The target is the octopus protein mL53, part of the large ribosomal subunit: MAVTPVHITKQVIKRLSKVNLRPVKRIAFTFNPFVGDVISLRECLFHLNSRKILGTNPKVTMKVDVKSNLCDPVMEVNYNDDTTTLYKTKNLTSLEIIDNFLQNLDSKAVVEESPILTKKSKKRH

The starting binder is a nanobody: QVQLVESGGGLVQAGGSLRLSCTASGYISNLYDMAWYRQAPGKERELVAAILRGGIAVYADSVKGRFTISRDNTKNTVSLQMDSLKPEDTAVYYCNALEIDDSFRPIDSFWGQGTQVTVSS

Co-folded model of the target and the binder:
């Protein structure tokens, strides 16, 4: 199984095509730009900071925290429900990070939609 | 090979403004990150502002709202507009170009010689 960088980028773009950042309060990226293991963090920052994706939630903040000393690269997502997910990106591909992020978004979008508002659907059982 | 030439540094009073400019002597595509770093005496070099691949502008917290990075690909120039300068902004400012392939892998890095910015109170 060979996964090329172009294939990963195309899959990330496809995964993000319908993303909605409404459940997200803040995304923070922390890294030292001179270390070599920030590739997946840079890719996530690139894709998530697009005008289309940011437009899904005008209130979201994107923060880049640049370190001059030794640090592990991290992407931290703070959600409106006060939960936090931290990705230690050094050993993860951008696709792995994005897939997990989208799973979290999907679970939090269901909670925010108010589960009772679809009474017609519930009546069929 | 890319050579970077900085200009625009100098001495300015607190509250003043300076505009730094960095011109590349070779072709610079949108695959390069362009950045300004600074280093004050006794401190480690730190990112001030960058334009990442895709046109993403990022800033250190200490300069947000006061500094603006811009890039003109037709002139191979990246600029840093520095407003509301504080004595804490005193440092040598370096232009950086990082060549990155289409998979976000760094290939090579180029630095300018640095330009001194001194902010007196």
């Amino acid at each position: 199984m060979a996964v090329t960088p172009v294939h990963i980028t195309k899959q990330v773009i496809k995964r993000l095509s319908k993303v909605n950042l409404r459940p997200v309060k803040r995304i923070a990226f922390t890294f030292n730009p001179f270390v070599g293991d920030v590739i997946s963090l840079r890719e996530c920052l690139f894709h998530l900071n697009s005008r289309k994706i940011l437009g899904t939630n005008p209130k979201v903040t994107m923060k880049v925290d640049v370190k001059s000393n030794l640090c592990d690269p991290v992407m931290e997502v703070n959600y409106n429900d006060d939960t936090t997910t931290l990705y230690k990106t050094k050993n993860l591909t951008s696709l792995e990070i994005i897939d997990n992020f989208l799973q979290n978004l999907d679970s939090k979008a269901v909670v925010e939609e108010s589960p009772i508002l679809t009474k017609k659907s519930k009546k069929r059982h | 090979q890319v050579q970077l030439v900085e200009s625009g540094g100098g001495l300015v009073q607190a509250g003043g403004s300076l505009r730094l400019s960095c011109t590349a002597s070779g072709y610079i595509s949108n695959l390069y990150d362009m950045a300004w770093y600074r280093q004050a005496p006794g401190k480690e070099r730190e990112l001030v502002a960058a334009i990442l691949r895709g046109g993403i502008a990022v800033y250190a917290d200490s300069v947000k709202g006061r500094f603006t990075i811009s890039r003109d690909n037709t002139k191979n120039t990246v600029s840093l507009q520095m407003d509301s300068l504080k004595p804490e902004d005193t440092a040598v400012y370096y232009c950086n170009a990082l060549e990155i392939d289409d998979s976000f892998r760094p290939i090579d890095s180029f630095w300018g010689q640095g330009t001194q910015v001194t902010v007196s109170s």

The site combines a helical stretch of the target (I39, R42, E43, L45, F46, N49), a loop around F34, and strand residues including V64 and V66. In the starting model, the nanobody's CDR loops meet the helix, while its framework residues Y37 and W111 rest against target F34. Numbering runs sequentially along each chain and follows no antibody scheme. All structures and outcomes here are computed predictions, untested by experiment.

How is binding affected by L98T and F104L, both in CDR3? Very negatively, the prediction says. Binder F104 lies against target R42, E43 and F46, while L98 only grazes R42. With both changed, the nanobody has no reliable placement. Losing the aromatic ring is a plausible cause, though the pair cannot be separated here.

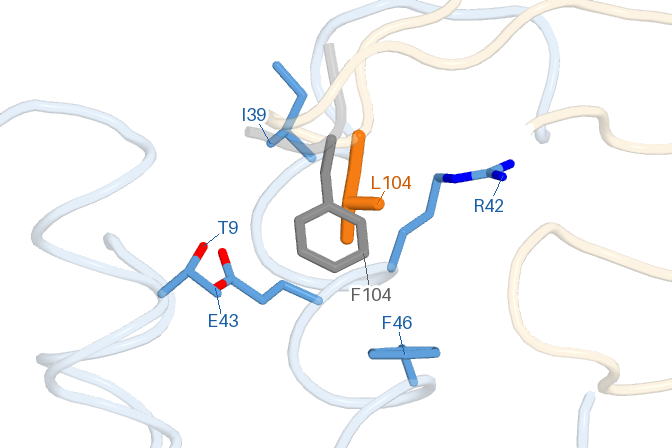
F104L, with the old side chain in gray, the new one in orange, and target residues including R42, E43 and F46 in blue. These views use one predicted model apiece and draw its polar contacts as dashes; the text follows the consensus of the predictions, so the two can differ.

Do G54T, V58T and F104L together push affinity up or down? Far down, as modelled. In CDR2, G54 originally brushes target F46 and V58 sits against target V64. Threonine adds bulk at the first position and polarity at the second, and F104 again loses its ring. Any of these could explain why no convincing complex emerges.

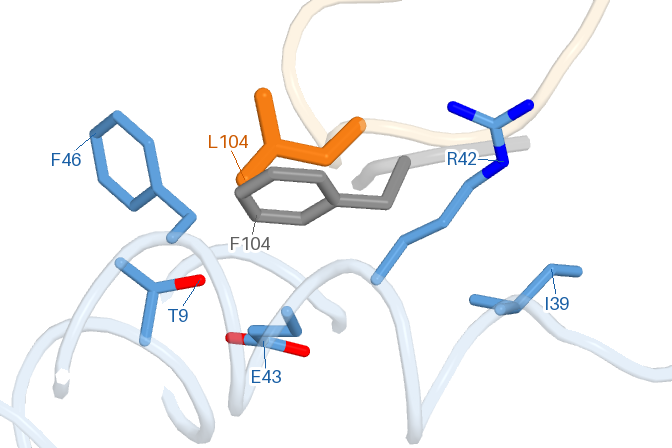
F104L laid onto the earlier pose, beside target I39, R42, E43 and F46.

Should F104I on its own be avoided? Yes, predicted binding drops steeply. Where phenylalanine covers target R42, E43 and F46, isoleucine leaves the whole placement uncertain. Hydrophobicity alone seems insufficient: a short, branched side chain probably cannot replace a flat ring spread across the helix.

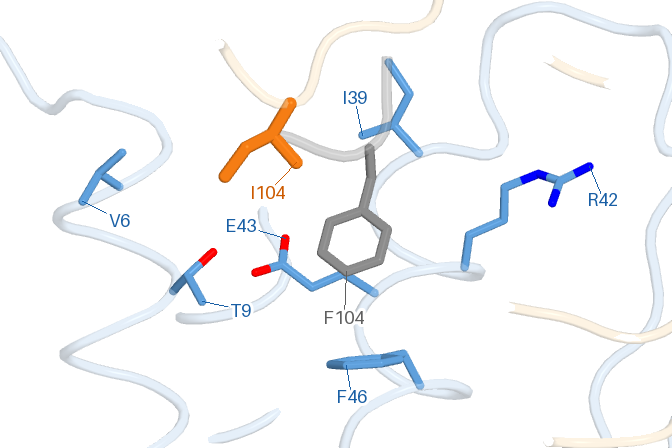
F104I overlaid on the earlier pose, near target I39, R42, E43 and F46.

What does D33K in CDR1 do to binding? It weakens it greatly in the prediction. Binder D33 forms a salt bridge with target R42, and the lysine version finds no dependable fit. The likely reason is that the mutation replaces an attraction with two neighboring positive charges.

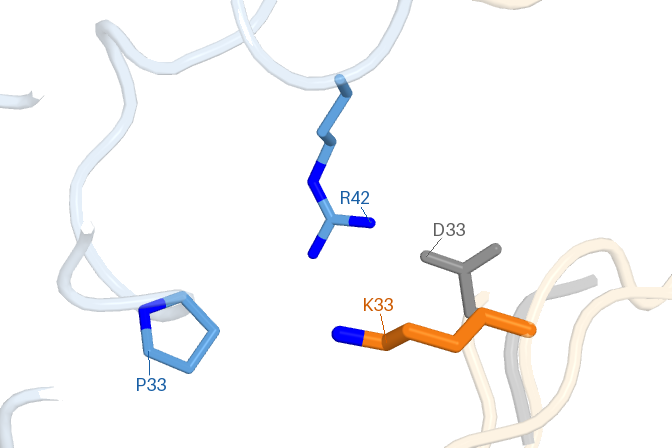
D33K laid onto the earlier pose, with target P33 and R42.

Which way do R53G and F104P move affinity? Sharply down, by the computation. R53 in CDR2 leans on target F46, as does F104. Glycine removes one side chain, while proline replaces the other's aromatic ring and constrains the backbone. Both may contribute to the loss of a well-defined complex.

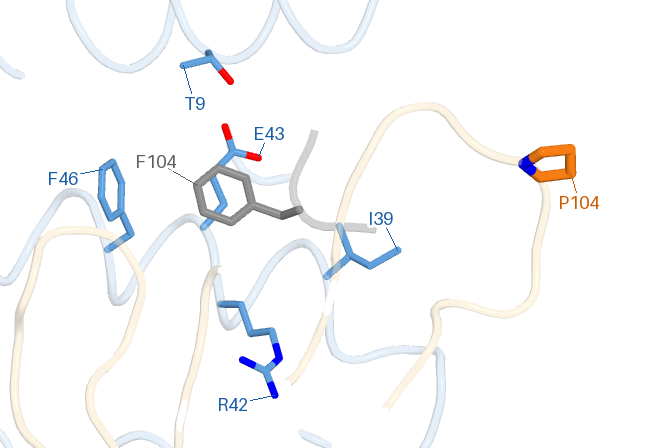
F104P on the earlier pose, facing target I39, R42, E43 and F46.

Is S109N in CDR3 a mutation to avoid? No, it gives predicted binding a large boost. The serine has no lasting contact with the target, whereas asparagine reaches target F34, perhaps because its longer amide side chain can lie against the ring. Binder L52 also gains a contact with target F31. This design replaces the starting nanobody as the running best, and S109N carries forward.

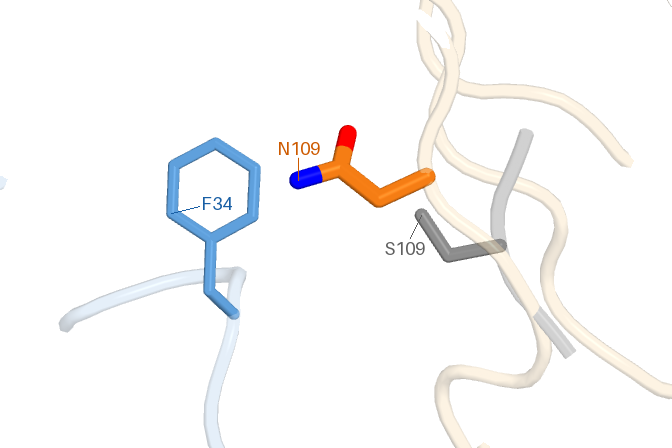
S109N next to target F34.

How does binding respond to V58A in CDR2? Negatively, according to the model. Alanine still meets target V64 and V66, as valine does in the running best, but presumably fills that hydrophobic patch less well. Farther away, binder L98 loses target P33 and binder P106 loses target G36. The valine stays.

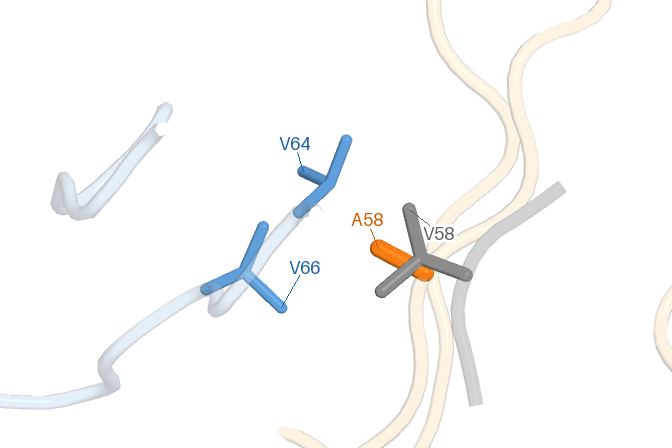
V58A opposite target V64 and V66.

Does affinity rise or fall with G54N in CDR2 plus N96R and S103R in CDR3? It is predicted to fall a long way. Position 54 goes from skimming target F46 to skimming L45 and N49 too, and position 96 stays on target F34. R103 settles against target P5 and V6, where serine only brushes P5 and I39.

Binder A35 and A50 also gain target F34, but binder L52, L98 and P106 lose target F31, P33 and G36, respectively. The larger side chains may shift the fit, so that the new contacts fail to compensate. None of these mutations is kept.

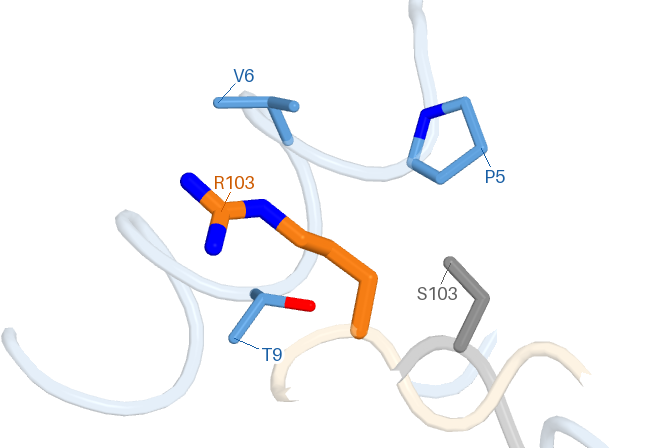
S103R with target P5, V6 and T9.

Should the combination of L52H, I56H and S103R be avoided? Yes, expected binding is far weaker, and the nanobody's position becomes unclear. Beforehand, L52 contacts target F31, I56 rests on target L45 and N49, and S103 is peripheral. The more polar histidines may suit this largely hydrophobic surface poorly, although S103R could share the blame.

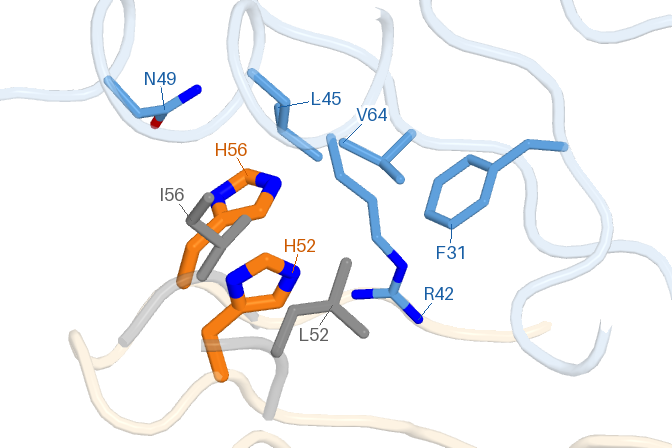
I56H and L52H laid onto the earlier pose, near target F31, L45 and N49.

How do I56A and S103P affect binding? Very negatively, in the model. Alanine removes most of the side chain that reaches target L45 and N49, and proline may distort CDR3 where S103 grazes target P5 and I39. There is no trustworthy complex to distinguish these explanations, and the running best stands.

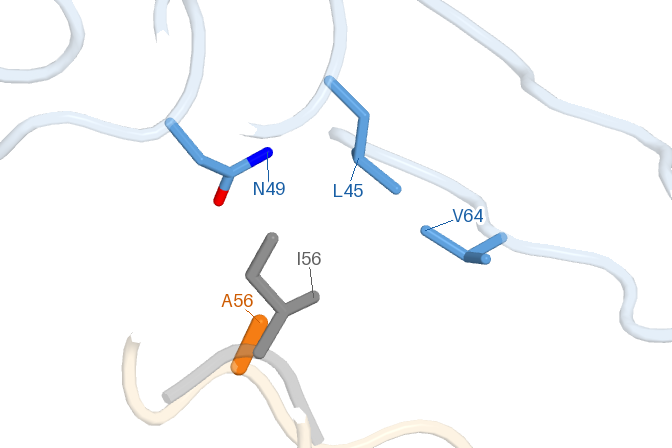
I56A overlaid on the earlier pose, with target L45, N49 and V64.

Would you expect D102G in CDR3 to push affinity up or down? The prediction is down. The aspartate has no steady partner on the target. Glycine makes a faint contact with target T9, while binder L52 loses target F31. These small changes offer no firm explanation, and the design is set aside.

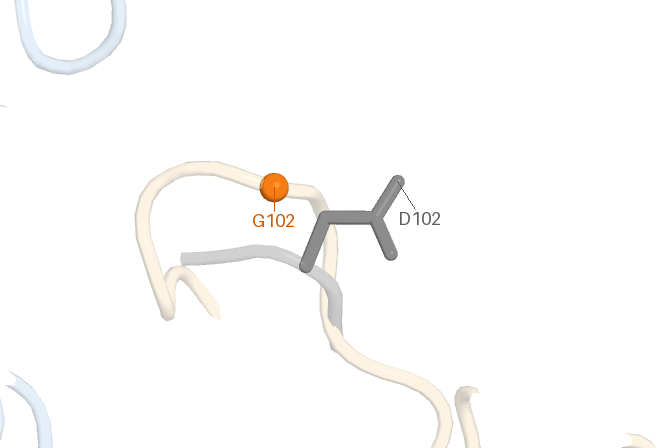
D102G, with no target residue close enough to draw.

Are S103I and F104I a pair to avoid? Yes, computed binding falls heavily. In the running best, F104 spans target I39, R42, E43 and F46, with S103 lightly touching P5 and I39. The double isoleucine design cannot be placed with any certainty, echoing the result for F104I alone.

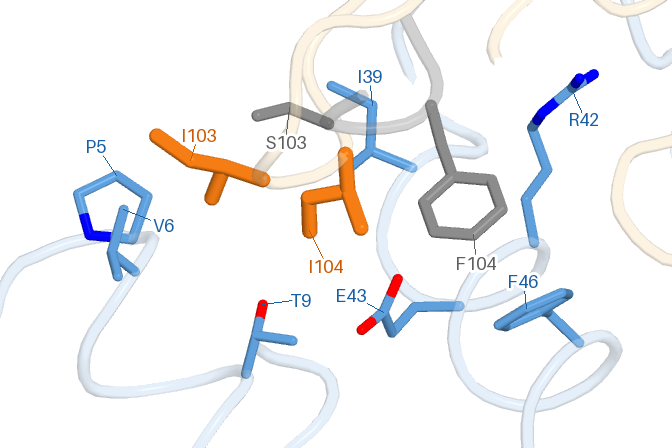
F104I and S103I among target residues including P5, I39, R42 and F46.

How is binding affected by L31R in CDR1 and A57L in CDR2? Positively, the model predicts. Neither position holds a steady target contact before or after, and binder L52 even loses target F31, so the contacts do not explain the gain. Both mutations join S109N in the running best.

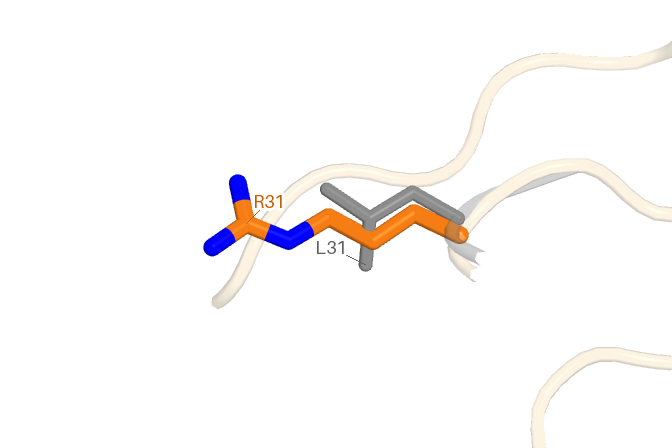
L31R, with no target residue near enough to show.

Do M34L in CDR1 and I100H and D102G in CDR3 send affinity up or down? Up, as predicted. Binder positions 34 and 102 have no persistent target contact in either form. H100 touches target R42 more lightly than isoleucine does, and binder R53 loses target F46, so the reason for the improvement is unclear. All three carry forward, including D102G, which is unfavorable alone in the earlier background.

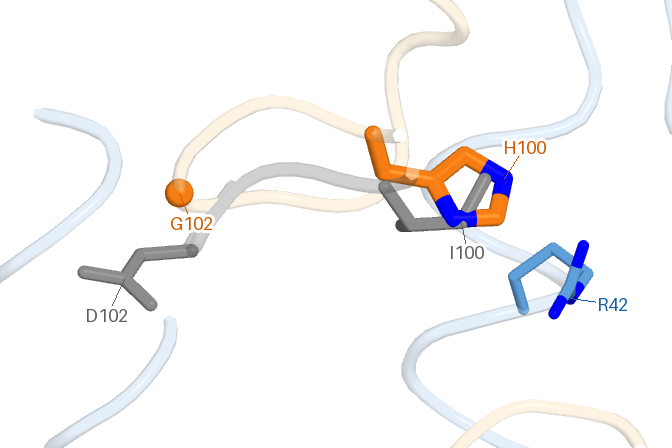
I100H and D102G, shown with target R42.

Should D33M together with I56Y be avoided? Yes, modelled binding drops severely, leaving no credible arrangement of the two proteins. Methionine cannot form D33's salt bridge with target R42, and tyrosine may be too bulky for I56's place against target L45 and N49. Their separate effects are unknown, and neither is kept.

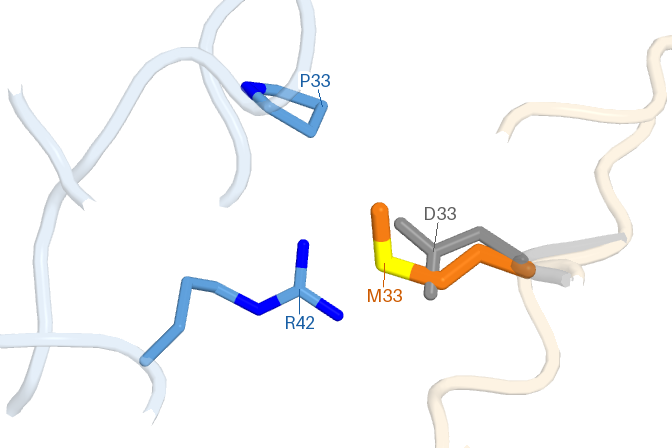
D33M laid onto the earlier pose, beside target P33 and R42.

What happens to binding with F104P alone? It is predicted to become far weaker. The ring covering target I39, R42, E43 and F46 is gone, and the model no longer settles on a binding position. Proline probably offers too little surface and may also bend the loop.

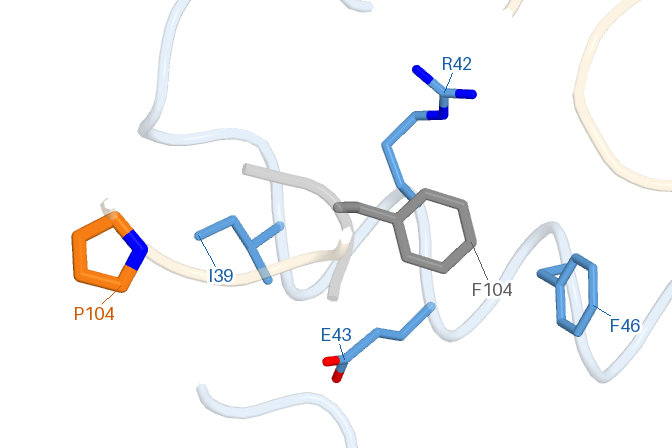
F104P overlaid on the earlier pose, with target I39, R42, E43 and F46.

The best design overall carries L31R, M34L, A57L, I100H, D102G and S109N. It has a confidently modelled interface and is predicted to bind far better than the starting nanobody.

Its sequence is: QVQLVESGGGLVQAGGSLRLSCTASGYISNRYDLAWYRQAPGKERELVAAILRGGILVYADSVKGRFTISRDNTKNTVSLQMDSLKPEDTAVYYCNALEHDGSFRPIDNFWGQGTQVTVSS

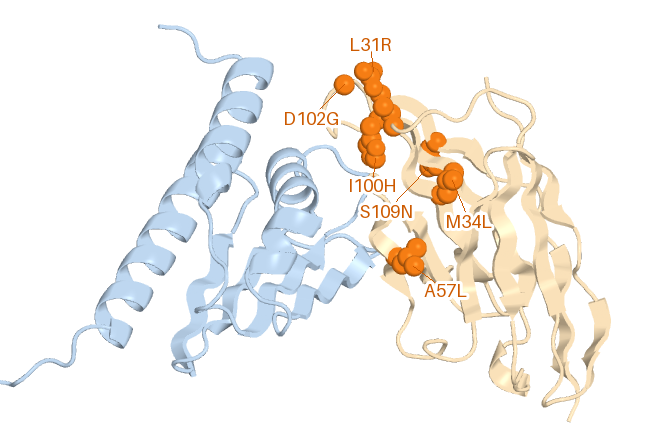
The final complex, with the target in pale blue, the binder in pale orange, and side chains that differ from the start as orange spheres.

So what does this target want from a binder? On its helix, the predictions favor phenylalanine at binder position 104, lying across target I39, R42, E43 and F46, and a negative charge at position 33 to pair with target R42. They also favor branched hydrophobic residues in CDR2: I56 against target L45 and N49, and V58 against target V64 and V66. The case for I56 is less direct, since it only changes alongside other mutations.

Around target F34, the favored design gathers binder Y37, N96, L98, P106, N109 and W111. Asparagine at 109 is the one gain traceable to a single mutation. The other retained mutations are favored as groups and make little direct contact, so they supply no clear rule for individual side chains.

The predictions argue against replacing binder F104 with an aliphatic residue or proline, reversing the charge of D33, or shrinking V58. Combinations that alter I56 or S103 also fare poorly. What they favor is keeping the aromatic ring, the salt bridge and the hydrophobic CDR2 contacts intact, with N109 extending the binder's reach to target F34.